Engineer: The target is a DUF4031 domain-containing protein from Burkholderiaceae, possibly just one domain of it: MTVYVDDMYRHPIGEFKTKSGRVYKMSYLIADTTEELLAMVREIGINPKWIQRPGTRDEHFDIAISKRAAAIAAGAIPITYRQCGAMNKRRKVTGSLGEPGDAIEWLEQFIASRRGSRAADRHRDGRTPDEFPEAR

The starting binder is an antibody Fv: VH: QVQLVQSGAEVKKPGASVKVSCKASGYTFTDDAIHWVRQAPGQGLEWVGWIPPLEGVPFYAQKFRGRVTMTRDTSISTAYMELSRLRSDDTAVYYCARQPMSDGLWPLDYWGRGTLVTVSS VL: QAVLTQPPSVSGAPGQRVTISCTGSSSNIGGGAIVHWYQQLPGTAPKLLIYGNYKRPSGVPDRFSGSKSGTSASLAITGLQAEDEADYYCQSRESGKQILVFGGGTQLTVL

Predicted structure:
């Protein structure tokens, strides 16, 4: 339904150094549909070929700070990188990003449900399951 | 200790412009957004627009597009709202309010005291 | 022209419980948008009262609570006190847009 851009650039996970030592600060651009995502990147001057994992539930663009600002000016909704990760996980599980405001609570409940199920099974395995996935 | 200190009351004639300031302290100014909200006498709250934190490119409610300009000066942690071609129905208290970006819930958690703008002939 | 509908006024006696409704549509609350509540005491700026549908900022007593269901949100005040006499605004967002929307406000009178 909408286009979102996270704040990953504010965190070490959003910093990328090239071989020349130049540092880029990057954020994720995501949308409910491929059409909305492509429309946004065309508007802000990003080549559509840089789409990551097209047609999948992990579909996104990595965008620089200047393009993040352009996306917000064009109507993209700023979100936190934690919200982005939760929304991407929700899309993988349910098929929809949903609204950012309830995404972290959704993920906490989903993880708690899985930990309850895995805790019931842990007597056999003894391993700790994977934690909350990070958005890139 | 977040504070938003607004400029004083203004009296203007129709057709004039007004520029209201909002000086922020107690947080990193470029991390969070500033919204402008107005309230006509005896009326409710009306969103005017906002300026996002990093690049400061504003977004306006449709009603005000073409008449409002929101800017900021990050060197003095100050946001501005300028409203042009004033009409009597622009008489209102104009508030600035902070929207924290870090928690993802986006409330307007701290408000200025407001600036009364009176437009009368 | 408020996008969210609130009753214009509610009243209650000290110690009673009151609720204030906030009715939106599929374009905002019904689309999953978060609801916040603000208290405006006479002659003052609005103050954040409830955020994230139900969360209380530090300093807000637990007799204030919020909820959201379907296209609507509700603010509940229990143990009503004289200082609760104020105007109350709900606020949400147009789903998929940066636009904030407010309720028309509710004047609470403590009898």

Where does it sit?

Analyst: Every structure and outcome here comes from computation, not experiment. H: and L: mark the binder's heavy and light chains, each numbered sequentially, and target residues have no prefix.

H:P52, H:E55 and H:V57 lie along the helix bearing A69, I72 and A73. H:W106 covers the strand from I77 to I79 and reaches P100, while H:W50 and H:M101 rest on P78. Salt bridges join H:D31 to R10 and L:R93 to E99.

Engineer: Is a candidate with L to T at position H:54 and I to Q at position L:34 worth pursuing?

Analyst: No, it is predicted to bind far worse than the start. H:L54 lies against Y9 and I65, and L:I34 against G101. Both replacements are more polar and may weaken that packing, but the candidate cannot be placed reliably, and neither change is isolated.

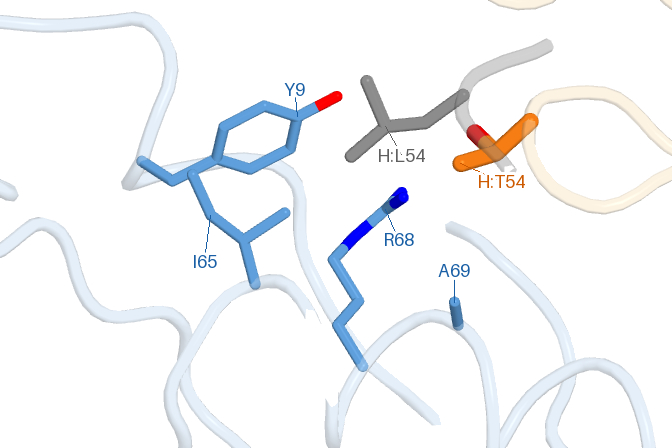
L to T at position H:54 near Y9, I65, R68 and A69, with the old side chain gray, the new one orange and target residues blue. Only one of the repeated predictions is pictured each time, with dashes for its possible hydrogen bonds; the description keeps to bonds found in a majority of the models.

Engineer: How would you describe the impact of W to N at position H:50, S to Y at position L:95 and G to Q at position L:96?

Analyst: Strongly negative, the prediction says. H:W50 rests on P78, while L:S95 and L:G96 only graze the area around E99. No dependable pose emerges, so the lost aromatic surface and the added light-chain bulk are both possible causes.

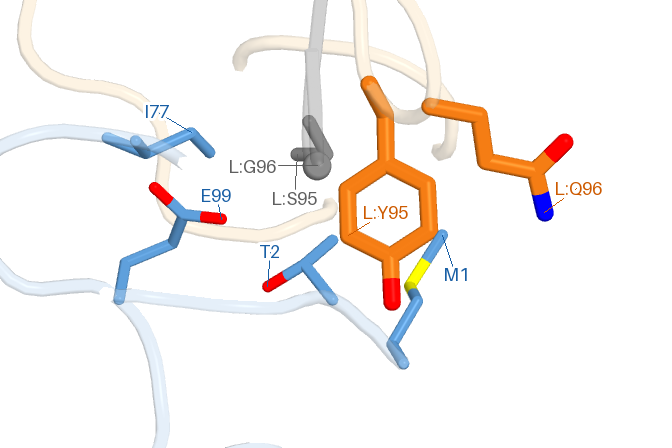
S to Y at position L:95 and G to Q at position L:96, overlaid on the earlier pose beside M1, T2, I77 and E99.

Engineer: Will Y to L at position L:54 let the binder engage more strongly?

Analyst: No, far less strongly in the model. The tyrosine only brushes E105, and the new pose is uncertain, so the contacts don't explain so large a drop. Its ring or hydroxyl may matter.

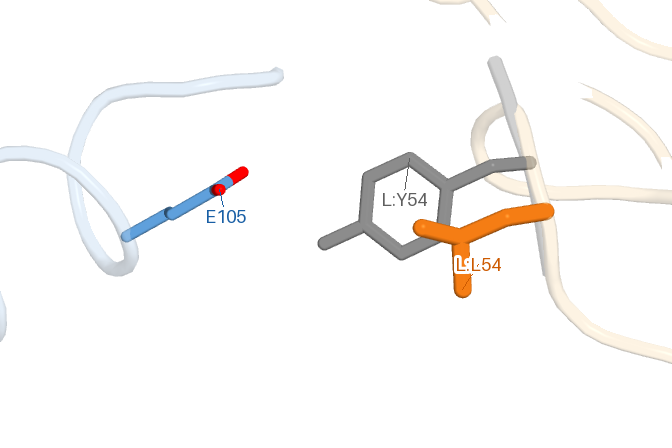
Y to L at position L:54, beside E105.

Engineer: Do G to S at position H:104 and W to F at position H:106 compromise binding relative to the running best?

Analyst: Yes, predicted binding suffers badly. The glycine backbone hydrogen-bonds to Q83, and the tryptophan spans I77, P78, I79 and P100. A smaller ring may cover that hydrophobic patch poorly, but with paired changes and no trustworthy pose, that is only an inference.

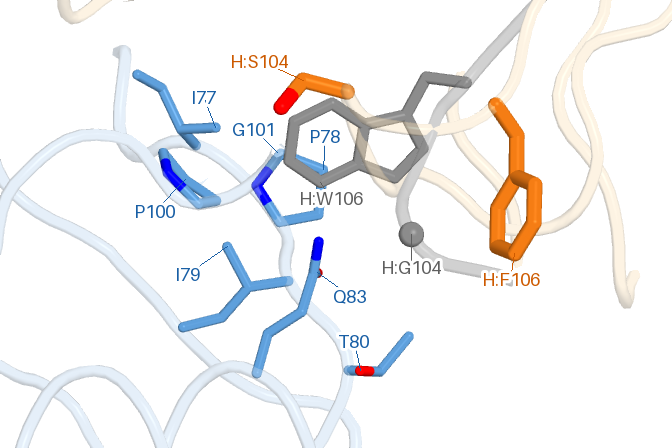
G to S at position H:104 and W to F at position H:106, overlaid on the earlier pose near I77 to T80, Q83 and P100.

Engineer: Explain briefly how L to Y at position H:105 and Y to Q at position L:54 affect binding.

Analyst: They sharply erode modelled binding. The original residues make only glancing contact, with G101 and E105 respectively, and the candidate finds no clear placement. It again removes L:Y54, though the larger ring at H:105 could also contribute.

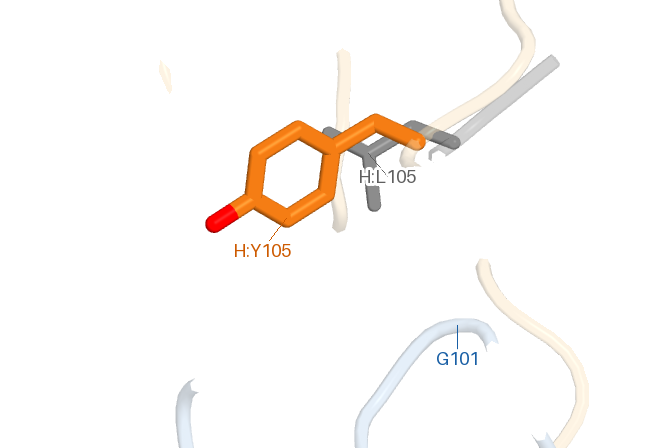
L to Y at position H:105, beside G101.

Engineer: Suppose we introduce P to L at position H:52, G to S at position H:104 and Q to N at position L:98. What happens?

Analyst: Binding is expected to improve, and all three enter the running best. H:L52 keeps the contact with I72. H:S104 loses the hydrogen bond to Q83, and L:N98 gives up bonds to the I72 and A76 backbone and contact with G75, merely skimming P78. The L:R93 salt bridge goes too.

However, H:E55 gains a salt bridge to R68, and H:V57 and H:F59 settle against I72. A closer fit along the helix may outweigh the losses, though no single change can take the credit.

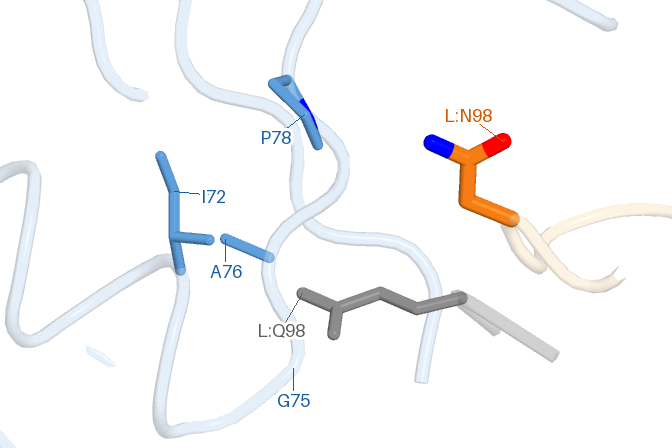
Q to N at position L:98, near I72, G75, A76 and P78.

Engineer: Are A to V at position L:33 and I to S at position L:34 worth pursuing?

Analyst: Yes, predicted binding is better, and both carry forward. Valine reaches E99, where alanine has no lasting contact, while serine drops isoleucine's packing against G101 and D102. L:R93 regains its bridge to E99, and H:W106 trades Q83 for I77. Shifting bulk along this loop seems to suit the surface around E99.

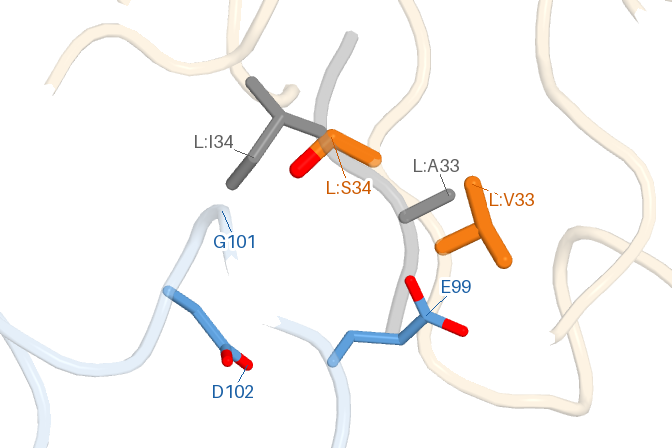
A to V at position L:33 and I to S at position L:34, near E99, G101 and D102.

Engineer: What is the impact of D to E at position H:31, L to P at position H:54 and Y to K at position L:54?

Analyst: Negative, most likely, as modelled. H:31 loses its salt bridge to R10, H:54 leaves Y9, and L:54 loses the hydrogen bond that tyrosine now makes to E105. The new glutamate and lysine hardly meet their oppositely charged partners, suggesting that geometry matters as well as charge.

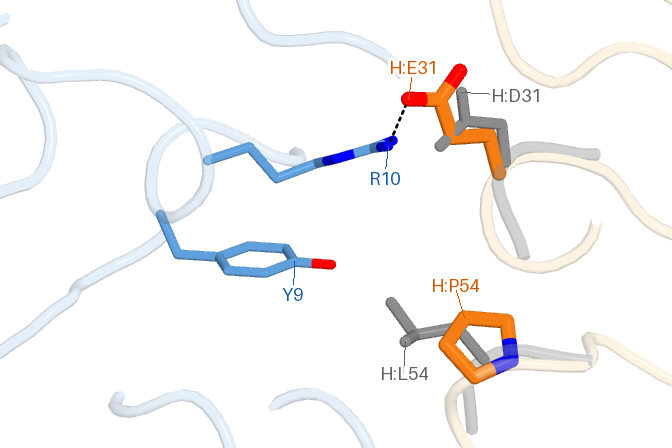
D to E at position H:31 and L to P at position H:54, beside Y9 and R10.

Engineer: Will D to E at position H:31 with W to F at position H:106 make it engage more strongly?

Analyst: No, it is predicted to engage far less strongly. H:E31 swaps the R10 salt bridge for packing and a backbone hydrogen bond. H:F106 only grazes P78, abandoning I77, I79 and P100, although H:S104 gains a backbone bond to Q83. Both candidates with this phenylalanine fare very poorly, which points to lost hydrophobic coverage without proving it.

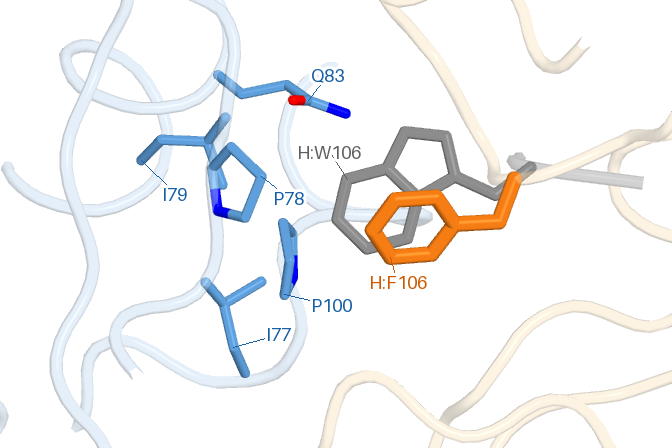
W to F at position H:106, near I77, P78, I79, Q83 and P100.

Engineer: Do G to R at position L:32 and R to L at position L:93 compromise binding?

Analyst: Yes, severely, by the prediction. Leucine cannot reproduce the salt bridge from L:R93 to E99. An arginine at L:32, where glycine just skirts E99, apparently doesn't compensate, though the pose is too uncertain to say why.

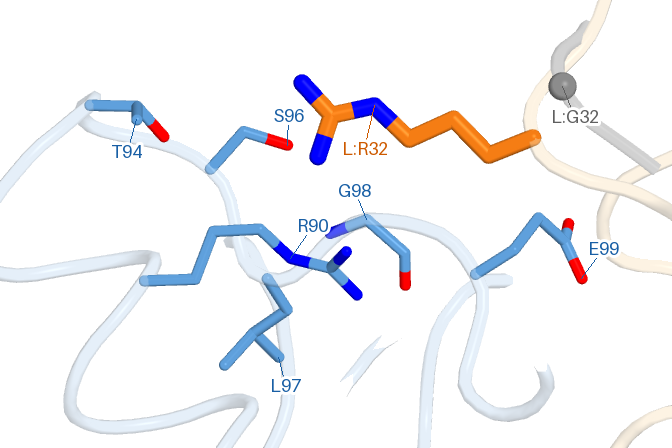
G to R at position L:32, overlaid on the earlier pose near R90, T94 and S96 to E99.

Engineer: How do T to D at position H:30 and W to I at position H:106 alter binding?

Analyst: They greatly erode computed binding. H:30 loses its faint touch on R10, and H:I106 holds none of tryptophan's contacts, plausibly because it is too short. L:S95 and L:G96 also lose their hydrogen bonds to E99. A new hydrogen bond from H:E55 to Y9 and a salt bridge from L:K55 to E105 aren't enough.

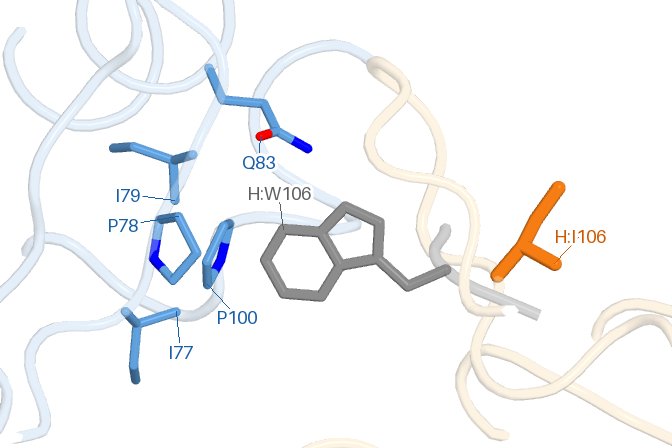
W to I at position H:106, near I77, P78, I79, Q83 and P100.

Engineer: Suppose V to Y at position H:57 and G to Q at position L:32 go in. What then?

Analyst: Binding is expected to weaken greatly. H:V57 fits against I72 and A73, where tyrosine may be too bulky, and L:G32, at the edge of E99, may allow a loop shape that larger residues resist. Without a reliable pose, both ideas are tentative.

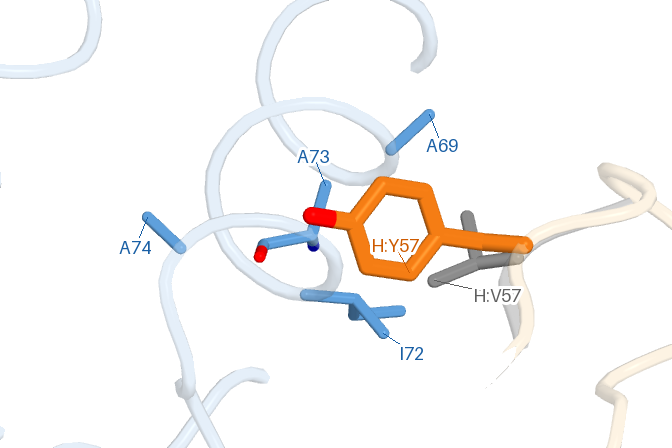
V to Y at position H:57, overlaid on the earlier pose beside A69, I72, A73 and A74.

Engineer: Is P to L at position H:53 worth pursuing?

Analyst: No, it binds worse in the model. Neither residue keeps contact with the target, and H:W106 even gains P78, so contacts don't account for it. Proline may help hold the loop's shape.

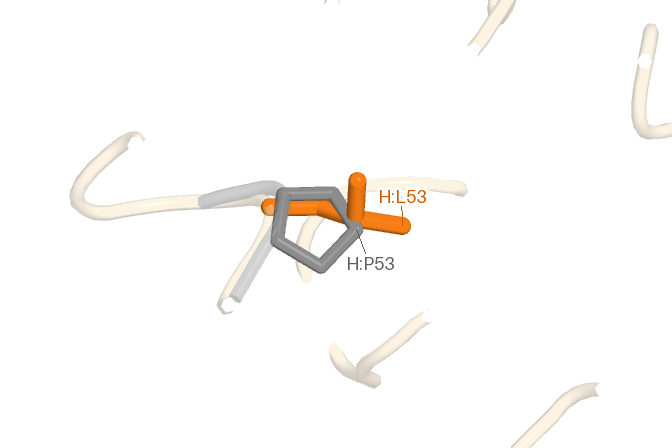
P to L at position H:53, with no target residue close enough to draw.

Engineer: How would you describe the impact of S to H at position L:95?

Analyst: Positive for predicted binding, so it joins the running best. Histidine preserves serine's hydrogen bond to E99 and also lies against that residue, while H:D103 gains packing with T80. The ring probably adds contact surface without sacrificing the polar interaction.

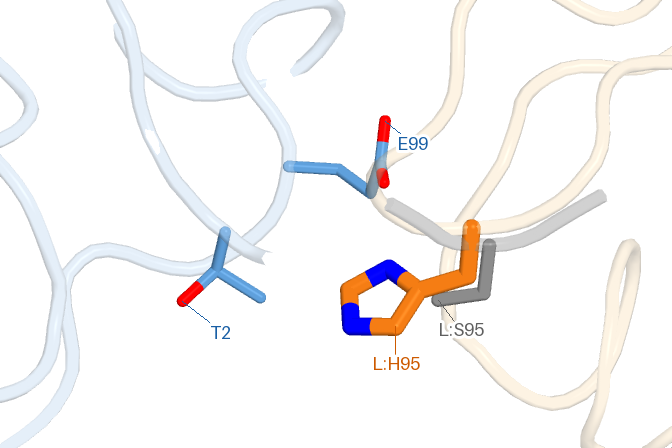
S to H at position L:95, near T2 and E99.

Engineer: Will S to G at position H:102 let it engage more strongly?

Analyst: No, about as strongly, as computed, so serine stays. Either residue only skims T80 and Q83, suggesting the hydroxyl contributes little.

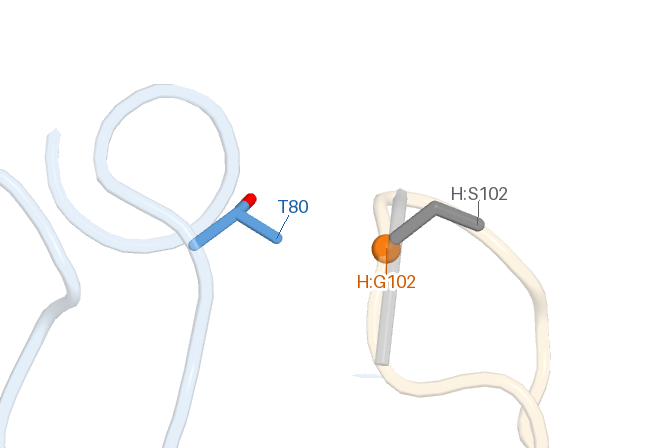
S to G at position H:102, beside T80.

Engineer: Which design is best overall?

Analyst: The one carrying H:L52, H:S104, L:V33, L:S34, L:H95 and L:N98. It is predicted to bind far better than the start, with moderate confidence in its interface: VH: QVQLVQSGAEVKKPGASVKVSCKASGYTFTDDAIHWVRQAPGQGLEWVGWILPLEGVPFYAQKFRGRVTMTRDTSISTAYMELSRLRSDDTAVYYCARQPMSDSLWPLDYWGRGTLVTVSS VL: QAVLTQPPSVSGAPGQRVTISCTGSSSNIGGGVSVHWYQQLPGTAPKLLIYGNYKRPSGVPDRFSGSKSGTSASLAITGLQAEDEADYYCQSREHGKNILVFGGGTQLTVL

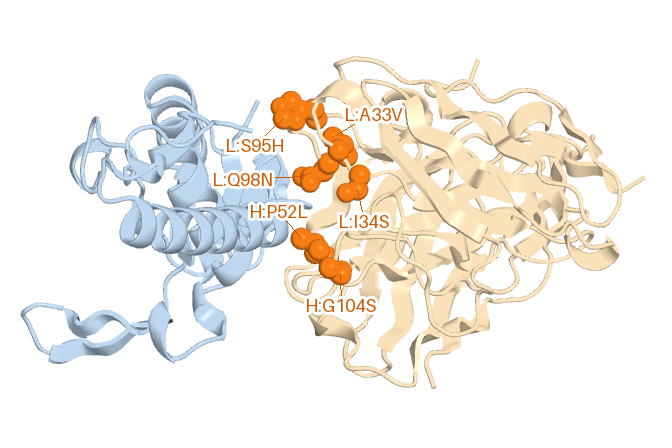
The final complex, with the target pale blue, the binder pale orange and side chains that differ from the start as orange spheres.

Engineer: What does this target want from a binder?

Analyst: The predictions favor a hydrophobic center: tryptophan at H:106 over I77, I79 and P100, with H:W50 and H:M101 on P78. Aliphatic side chains at H:52 and H:57 suit the helix around I72, and H:L54 covers Y9.

Around that center, they favor acidic H:D31, H:E55 and H:D103 facing R10, R68 and R82, respectively. E99 takes a salt bridge from L:R93, hydrogen bonds from L:H95 and the L:G96 backbone, and packing from L:V33. L:Y54 hydrogen-bonds to E105, and L:N98 to the A76 backbone.

Single changes argue against leucine at L:54 or H:53. Combined changes suggest, less directly, avoiding smaller residues at H:106 or H:50, added bulk at H:57 or L:32, and replacement of H:D31, H:L54 or L:R93.